Mutating a minibinder against a VOC domain-containing protein

The target is a eukaryotic VOC domain-containing protein: MCTDNSTEEHKQSKALTVGFSHVGLAVSDLHASFKFFEALGFNKVGGVDTYPSFFLSDGSSFLTIWQTDEDATPFDRRANVGLHHMALKLPSMEALDEAYTSVSKIEGVRTTGEGAFAPEALEGTPWHHAMVFEPSGIRIELTFHAE

The starting minibinder is: GTITLTAELDEDGKLSVTADNGSEAAINFDPKTGLYNALMLVEIADGIFLMIRMEIDVDGKDIDVKPKITAVMSFDDKDTSGYSKEDYTIKVVN

The two are predicted to dock like this:
């Protein structure tokens, strides 16, 4: 596995990265997008005075959202190089259903139409997931991994 | 430098963690481990932050916070090269 196993170092893998540090999202309506993540349990943990933004965490994840300029190109997972979707984990099926219901009540969230769906089993896996579009149009997956 | 974190339970048993500069932690509870996870940014200079992650065990009124400074960060192109996480220690008051 690792080439050398000295104390304090876990050289069990050839991978150079050890996970996501954070994700930065450009959003067209900063406050509306914040309300979406707030409903999922994110809180503001910081920001930058000179660039409208909210730094958010749910205690485990670190997410930054940044206000776009006016007339920014809309999110389009099929037409624009960039993000296709972002997935957030819920700890149980009950939490997944609650999260979906809560965000569905937020103005600007899309839960129907192409690319959106209510919680359902992901065929061939023990996972359940839902897809919604948050108020700036970014596609968010809510997922529960039954193990 | 020393950063002092105050961990408290309110009348309803809700956990909070605040830094001496007023920063507040985001907190969740992990039912798999029975522990709380928390994340806080503490501004140590204009636009320069320490990221502090915490695992927190609450047993009745006893609060055990295991903090770790995980990064020195800037989000507006400030130069972080003069700042090292090793120059900071965390003191917990609970």

Every structure and every effect on binding described here is computed, not measured.

What happens if the binder takes two mutations, alanine 38 to serine in its fourth strand and methionine 51 to phenylalanine in its fifth?

Prediction: The pair is predicted to destabilize the complex. Ser38 keeps the backbone hydrogen bond to target Gly59, and Phe51 touches target Phe62 as methionine does. Some contacts form elsewhere, but binder Leu39, Leu41 and Met73 lose touch with target Gly59, Phe55 and Phe62, respectively. The bulkier ring may disturb its neighbors, though neither mutation is tested alone.

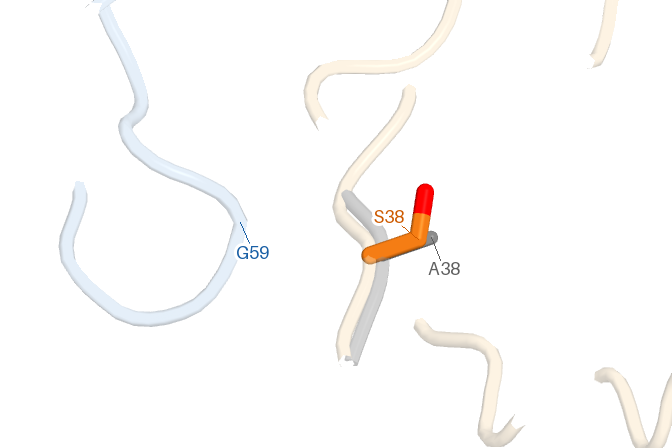
Alanine 38 to serine beside target Gly59, with the old side chain gray, the new one orange and the target's residues blue. Here and below, any dashes link polar atoms that lie close in one sampled model; only those that persist from model to model count as bonds in the text.

What about changing asparagine 28 to serine in the third strand and phenylalanine 75 to valine in a loop?

Prediction: Computed stability is about the same, and the starting design stays. Ser28 gives up asparagine's hydrogen bond to target Ser60 but adds a backbone-to-backbone bond with target Asp58. Val75 keeps target Phe55 and trades Phe62 and Trp66 for Val48. Gains and losses may simply cancel.

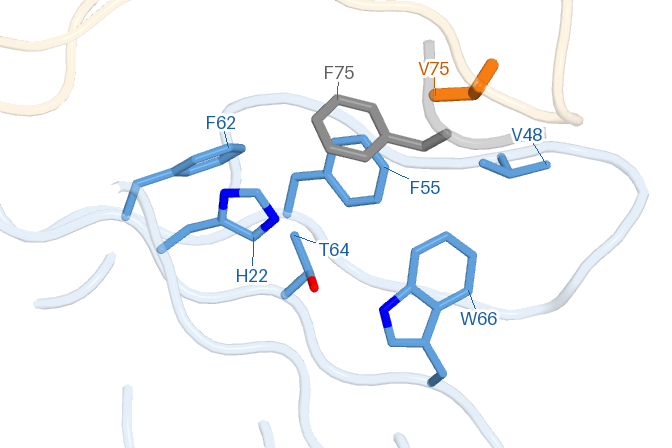
Phenylalanine 75 to valine, with target Val48, Phe55, Phe62 and Trp66.

Suppose the step is leucine 39 to glutamate, in the fourth strand, with phenylalanine 75 to serine?

Prediction: This is predicted to destabilize the complex greatly. Glu39 hydrogen-bonds to target Ser57 but loses leucine's contact with target Phe62. Ser75 also leaves that ring, along with target Trp66. One likely reason is that polar groups replace the nonpolar cover of an aromatic patch, at a cost the new hydrogen bond cannot repay.

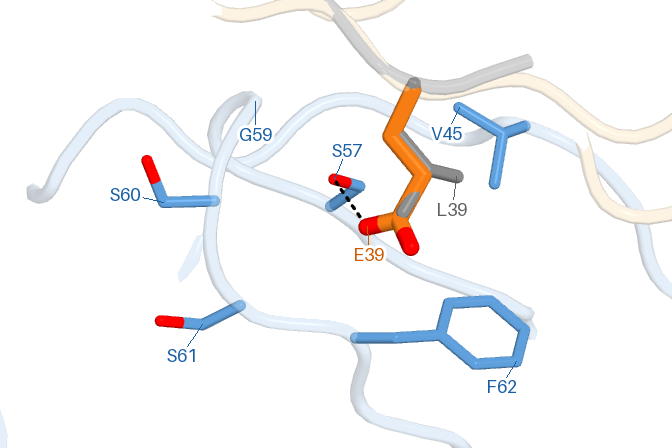
Leucine 39 to glutamate, with target Ser57, Gly59 and Phe62.

How does the fourth strand respond to asparagine 37 to threonine together with leucine 41 to histidine?

Prediction: A large destabilization is predicted, and the binder can no longer be placed reliably on the target. Beforehand, Asn37 only grazes target Gly59 and Ser60, while Leu41 rests against target Val45, Phe55 and Phe62. A polar histidine in that hydrophobic patch is the likelier culprit, but the pair cannot be separated.

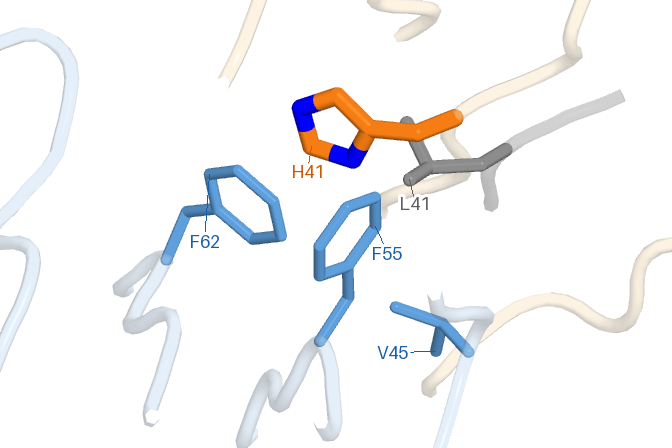
Leucine 41 to histidine, with target Val45, Phe55 and Phe62.

What follows from alanine 26 to glutamate in the third strand, plus alanine 38 to proline?

Prediction: The mutations are expected to destabilize the complex severely, leaving its arrangement uncertain. In the starting design, Ala26 lies against target Ser57 and the backbone of Ala38 bonds to target Gly59. Proline lacks an amide hydrogen and tends to disrupt strands, while glutamate brings bulk and charge near target Asp58. Either could be responsible.

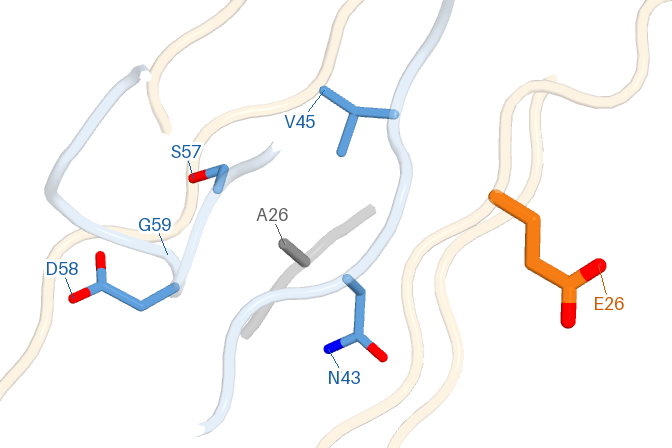
Alanine 26 to glutamate, overlaid on the earlier design's pose, with target Ser57, Asp58 and Gly59.

And leucine 41 to alanine, on its own?

Prediction: The complex is predicted to be destabilized. Alanine only brushes target Val45 and Phe55 and does not reach Phe62. Binder Ala38 and Leu39 also lose their hold on target Gly59, and new contacts from the binder's Phe75 and Asp76 apparently fail to compensate. A methyl group seems too small to fill this site.

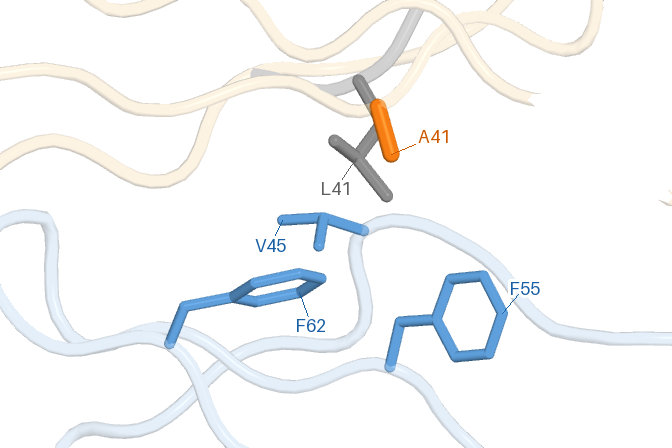
Leucine 41 to alanine, with target Val45, Phe55 and Phe62.

What if the step combines leucine 41 to methionine with aspartate 76 to leucine, in a loop?

Prediction: Together they are predicted to stabilize the complex, and both are carried forward in the best design so far. Met41 keeps target Val45 and Phe62, though not Phe55. Leu76 retains aspartate's contact with target Val48 and adds Tyr51, while binder Met73 now reaches target His22. Replacing a charge with a hydrocarbon beside valine and tyrosine plausibly helps, but the credit belongs to the pair.

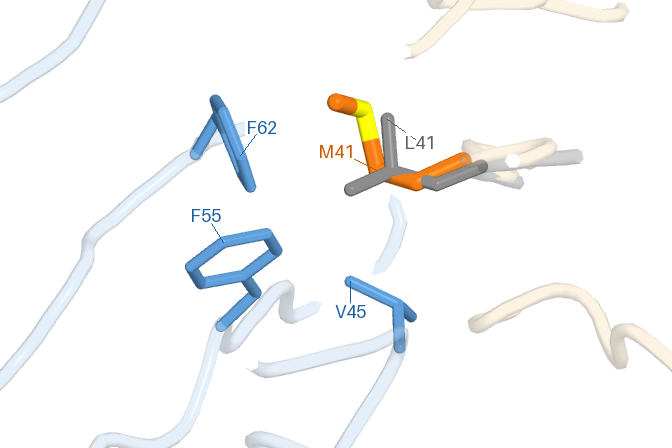
Leucine 41 to methionine, with target Val45, Phe55 and Phe62.

What does methionine 41 to arginine do to the best design so far?

Prediction: It is predicted to destabilize the complex sharply, and no dependable binding arrangement emerges. Methionine nestles against target Val45 and Phe62, where arginine's charged tip would probably be stripped of water with no partner in return. Read alongside alanine and histidine, this suggests that the position needs both bulk and nonpolar character.

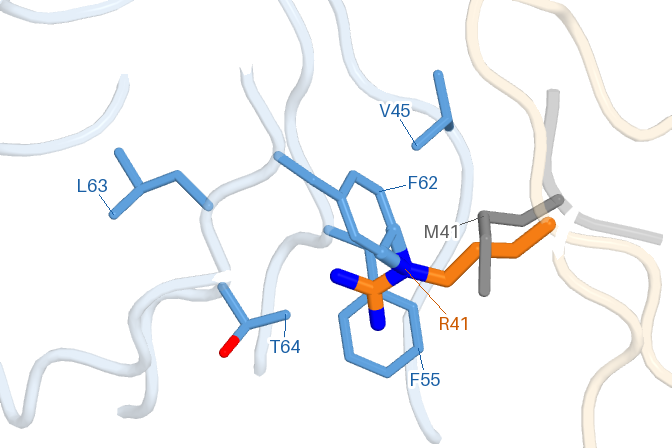
Methionine 41 to arginine, with target Val45, Phe55 and Phe62.

How does the binder fare with phenylalanine 75 to tryptophan?

Prediction: The model has this mutation destabilizing the complex. Trp75 keeps target Phe55 and picks up Val48, but loses Phe62 and Trp66. Valine makes the same trade in a pair with no net cost, so the explanation may lie with the neighbors: binder Leu39, Phe49 and Met73 lose target Phe62, Phe55 and His22, respectively. The larger ring may be pushing the surfaces apart.

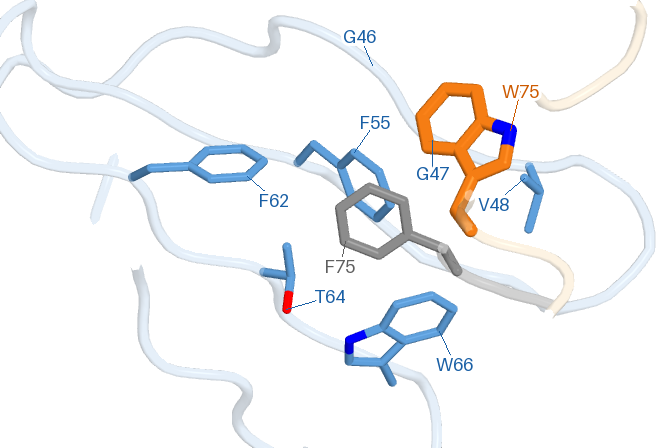
Phenylalanine 75 to tryptophan, with target Val48, Phe55, Phe62 and Trp66.

What comes of phenylalanine 75 to isoleucine along with leucine 76 to isoleucine?

Prediction: Destabilization is the predicted result. Ile75 holds target Phe55 and Trp66 but not Phe62, and Ile76 holds target Val48 but not Tyr51. Binder Met73 also slips off target His22. The loop remains hydrophobic, so shape probably matters, since isoleucine branches close to the backbone and offers less reach.

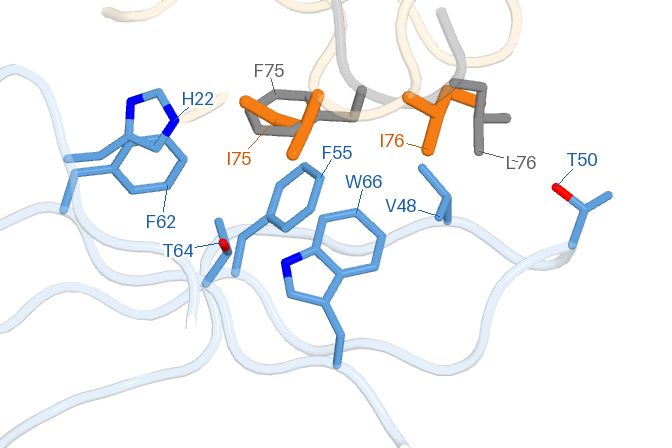
Phenylalanine 75 to isoleucine and leucine 76 to isoleucine, with target Val48, Phe55, Phe62 and Trp66.

Now take asparagine 28 to aspartate and leucine 39 to arginine: what is the effect?

Prediction: The complex is expected to be strongly destabilized, with the binder's position left in doubt. Asn28 hydrogen-bonds to target Ser60 and the backbone of target Asp58, and aspartate lacks its side-chain donor. Leu39 covers target Ser57, Gly59 and Phe62. Both pairs that put a charge at binder position 39 fare badly, which points toward that position without proving it.

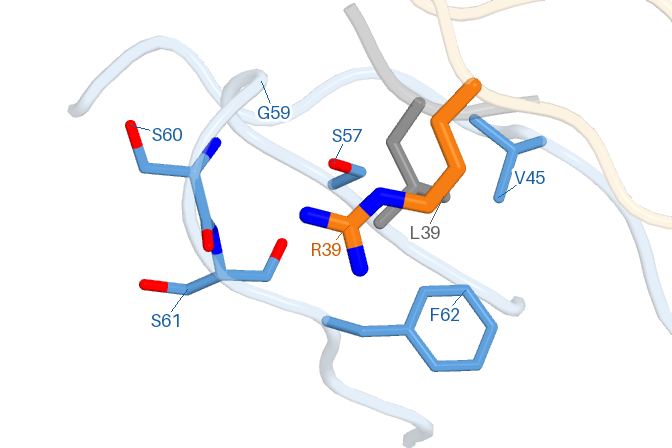
Leucine 39 to arginine, with target Ser57, Gly59 and Phe62.

What about phenylalanine 49 to tryptophan, in the fifth strand?

Prediction: This mutation is predicted to stabilize the complex, and it joins the best design so far. Trp49 preserves phenylalanine's contact with target Phe55 and extends over target Gly46. Glycine has no side chain, so it probably leaves room for the broad indole ring to lie against the backbone. The same exchange has the opposite predicted effect at binder position 75, so the value of added size depends on the surroundings.

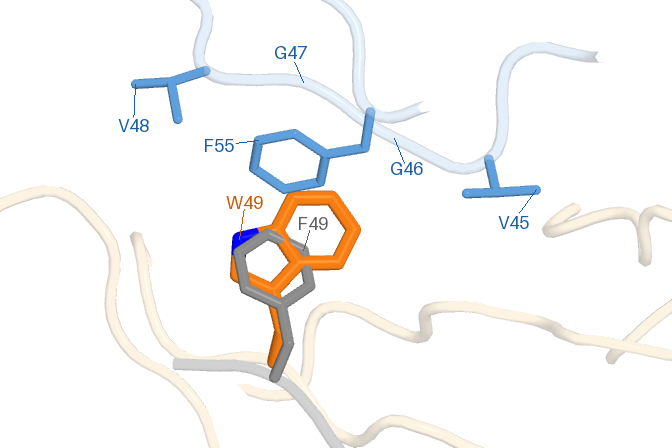
Phenylalanine 49 to tryptophan, with target Gly46 and Phe55.

What happens with glycine 1 to lysine in the first strand and lysine 68 to arginine in the sixth?

Prediction: Modelled stability is essentially unchanged, and neither mutation is kept. These positions make no lasting contact with the target before or after, which probably explains the indifference.

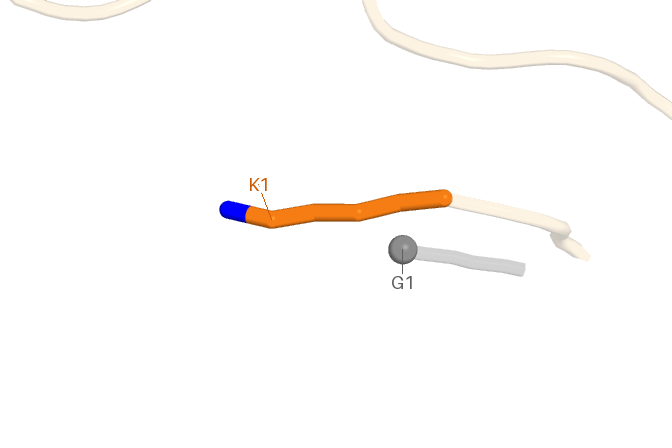
Glycine 1 to lysine, with no target residue near enough to draw.

How about glycine 47 to glutamate, in a binder loop?

Prediction: The mutation is predicted to leave stability much as it is, and is not retained. Glu47 touches target Val48, whereas the binder's glycine has no consistent partner. An extra contact need not be a gain, perhaps because valine offers nothing to a carboxylate.

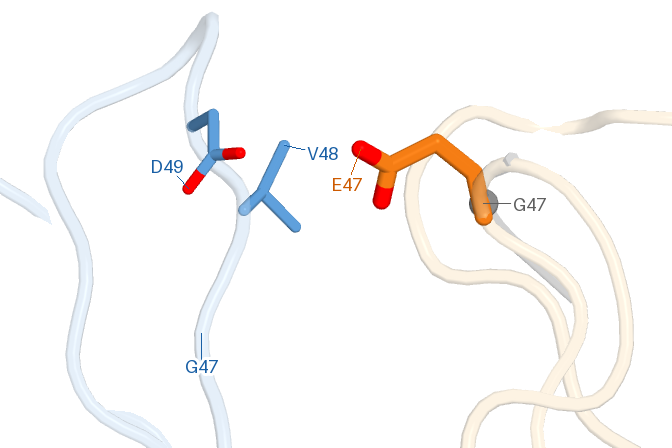
Binder glycine 47 to glutamate, with target Gly47, Val48 and Asp49.

What is the effect of asparagine 21 to aspartate, in another loop?

Prediction: The complex is computed to be about equally stable, so asparagine stays. Neither side chain engages the target steadily, and the added charge seems too remote to matter.

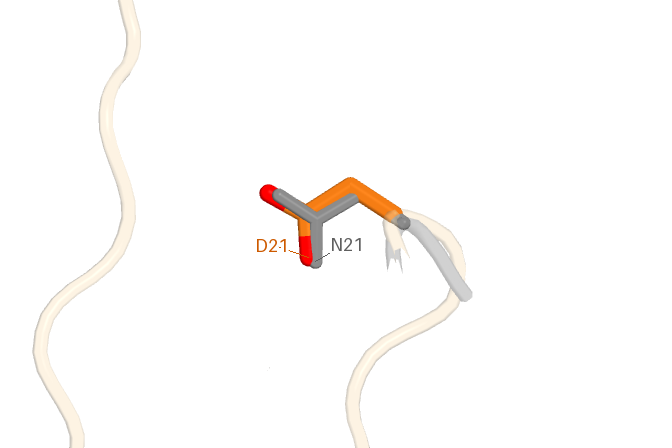
Asparagine 21 to aspartate, with no target residue close enough to show.

And if the step is lysine 78 to valine, also in a loop?

Prediction: No appreciable change in stability is predicted, and lysine remains. Although close in sequence to binder Leu76, this position has no regular contact with the target in either form. A hydrophobic side chain presumably helps only when it has a surface to meet.

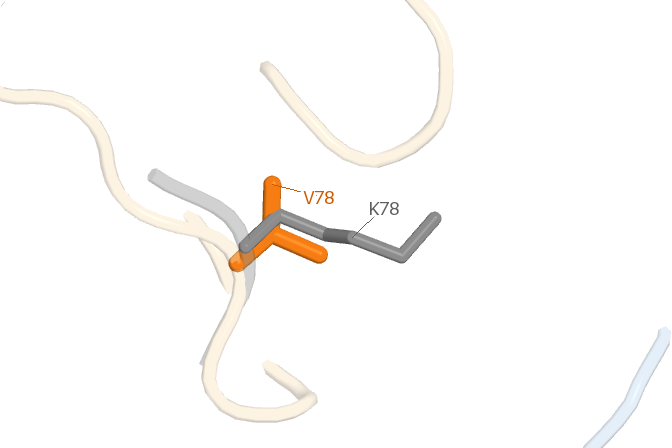
Lysine 78 to valine, with no target residue within drawing range.

What results from alanine 26 to glutamine together with arginine 53 to isoleucine, in the fifth strand?

Prediction: They are predicted to destabilize the complex by a wide margin. Gln26 extends alanine's contact with target Ser57 to Asp58 and Gly59, and binder Phe75 gains target His22. Ile53, however, cannot make arginine's hydrogen bond to the backbone of target Ser60 and loses steady contact altogether. The cause could be that missing bond, crowding by glutamine, or both.

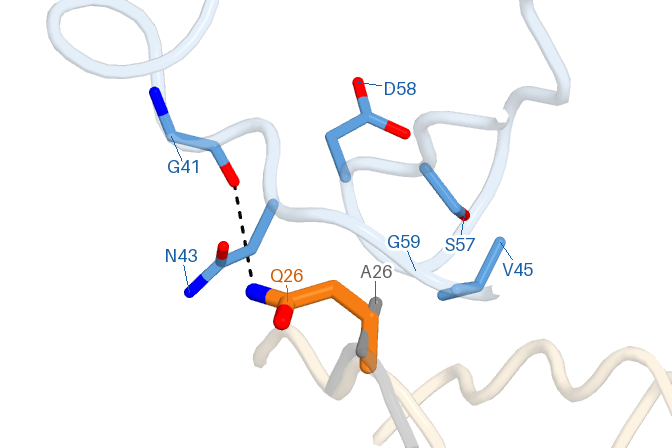
Alanine 26 to glutamine, with target Ser57, Asp58 and Gly59.

What does phenylalanine 29 to tyrosine do in the third strand?

Prediction: Stability is expected to hold about level, and the mutation is not adopted. Neither ring stays in contact with the target, so the added hydroxyl apparently has nothing to contribute to the interface.

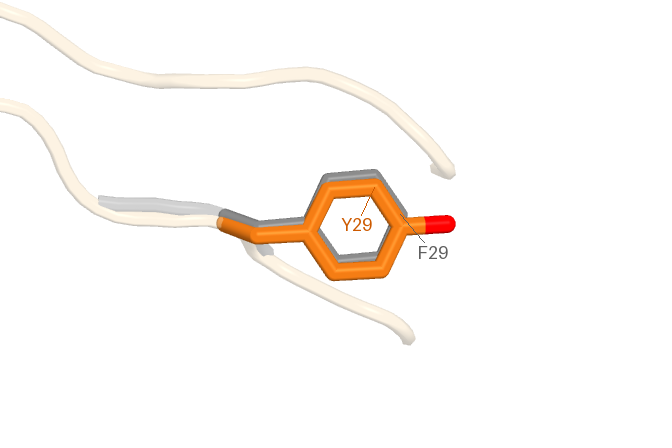
Phenylalanine 29 to tyrosine, with no target residue near enough to appear.

The best design overall carries leucine 41 to methionine, phenylalanine 49 to tryptophan and aspartate 76 to leucine. It is predicted to form a more stable complex than the starting design, with a confidently modelled interface.

Its sequence is: GTITLTAELDEDGKLSVTADNGSEAAINFDPKTGLYNALMMVEIADGIWLMIRMEIDVDGKDIDVKPKITAVMSFLDKDTSGYSKEDYTIKVVN

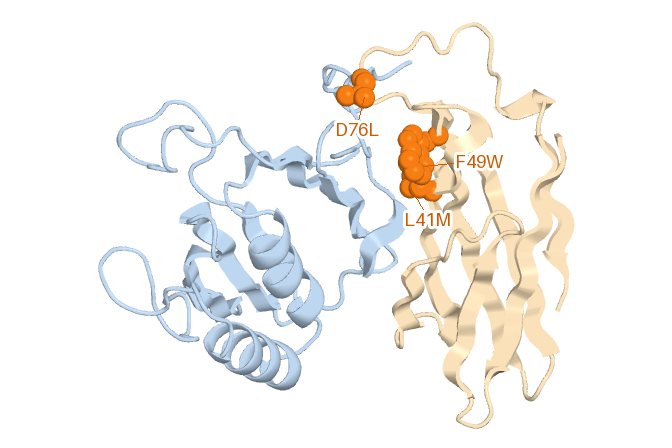
The whole final complex, with the target pale blue, the binder pale orange and the side chains that differ from the start as orange spheres.

So what does this target want from a binder? The predictions favor well-fitted nonpolar cover for target Val45, Phe55, Phe62 and Trp66, supplied by binder Leu39, Met41, Met51, Met73 and Phe75. Position 41 does well with methionine or leucine. At position 75, no replacement improves on phenylalanine, although valine is tolerated alongside Ser28. At the margin of this patch, the predictions favor a broad tryptophan at binder position 49 over target Gly46 and Phe55, and, in company with Met41, a leucine at 76 against target Val48 and Tyr51.

Along target Ser57 to Ser60, they favor keeping the binder's small Ala26 and the hydrogen bonds from Asn28 and Arg53, though that evidence comes from paired mutations. The final model also shows a salt bridge from binder Lys32 to target Glu147, which no step tests.

The clearest things to avoid, by these predictions, are a charged or very small side chain at binder position 41 and tryptophan at 75. Paired mutations also caution against charge at 39, proline at 38, phenylalanine at 51 and isoleucines at 75 and 76. Mutations at positions that stay clear of the target make little predicted difference.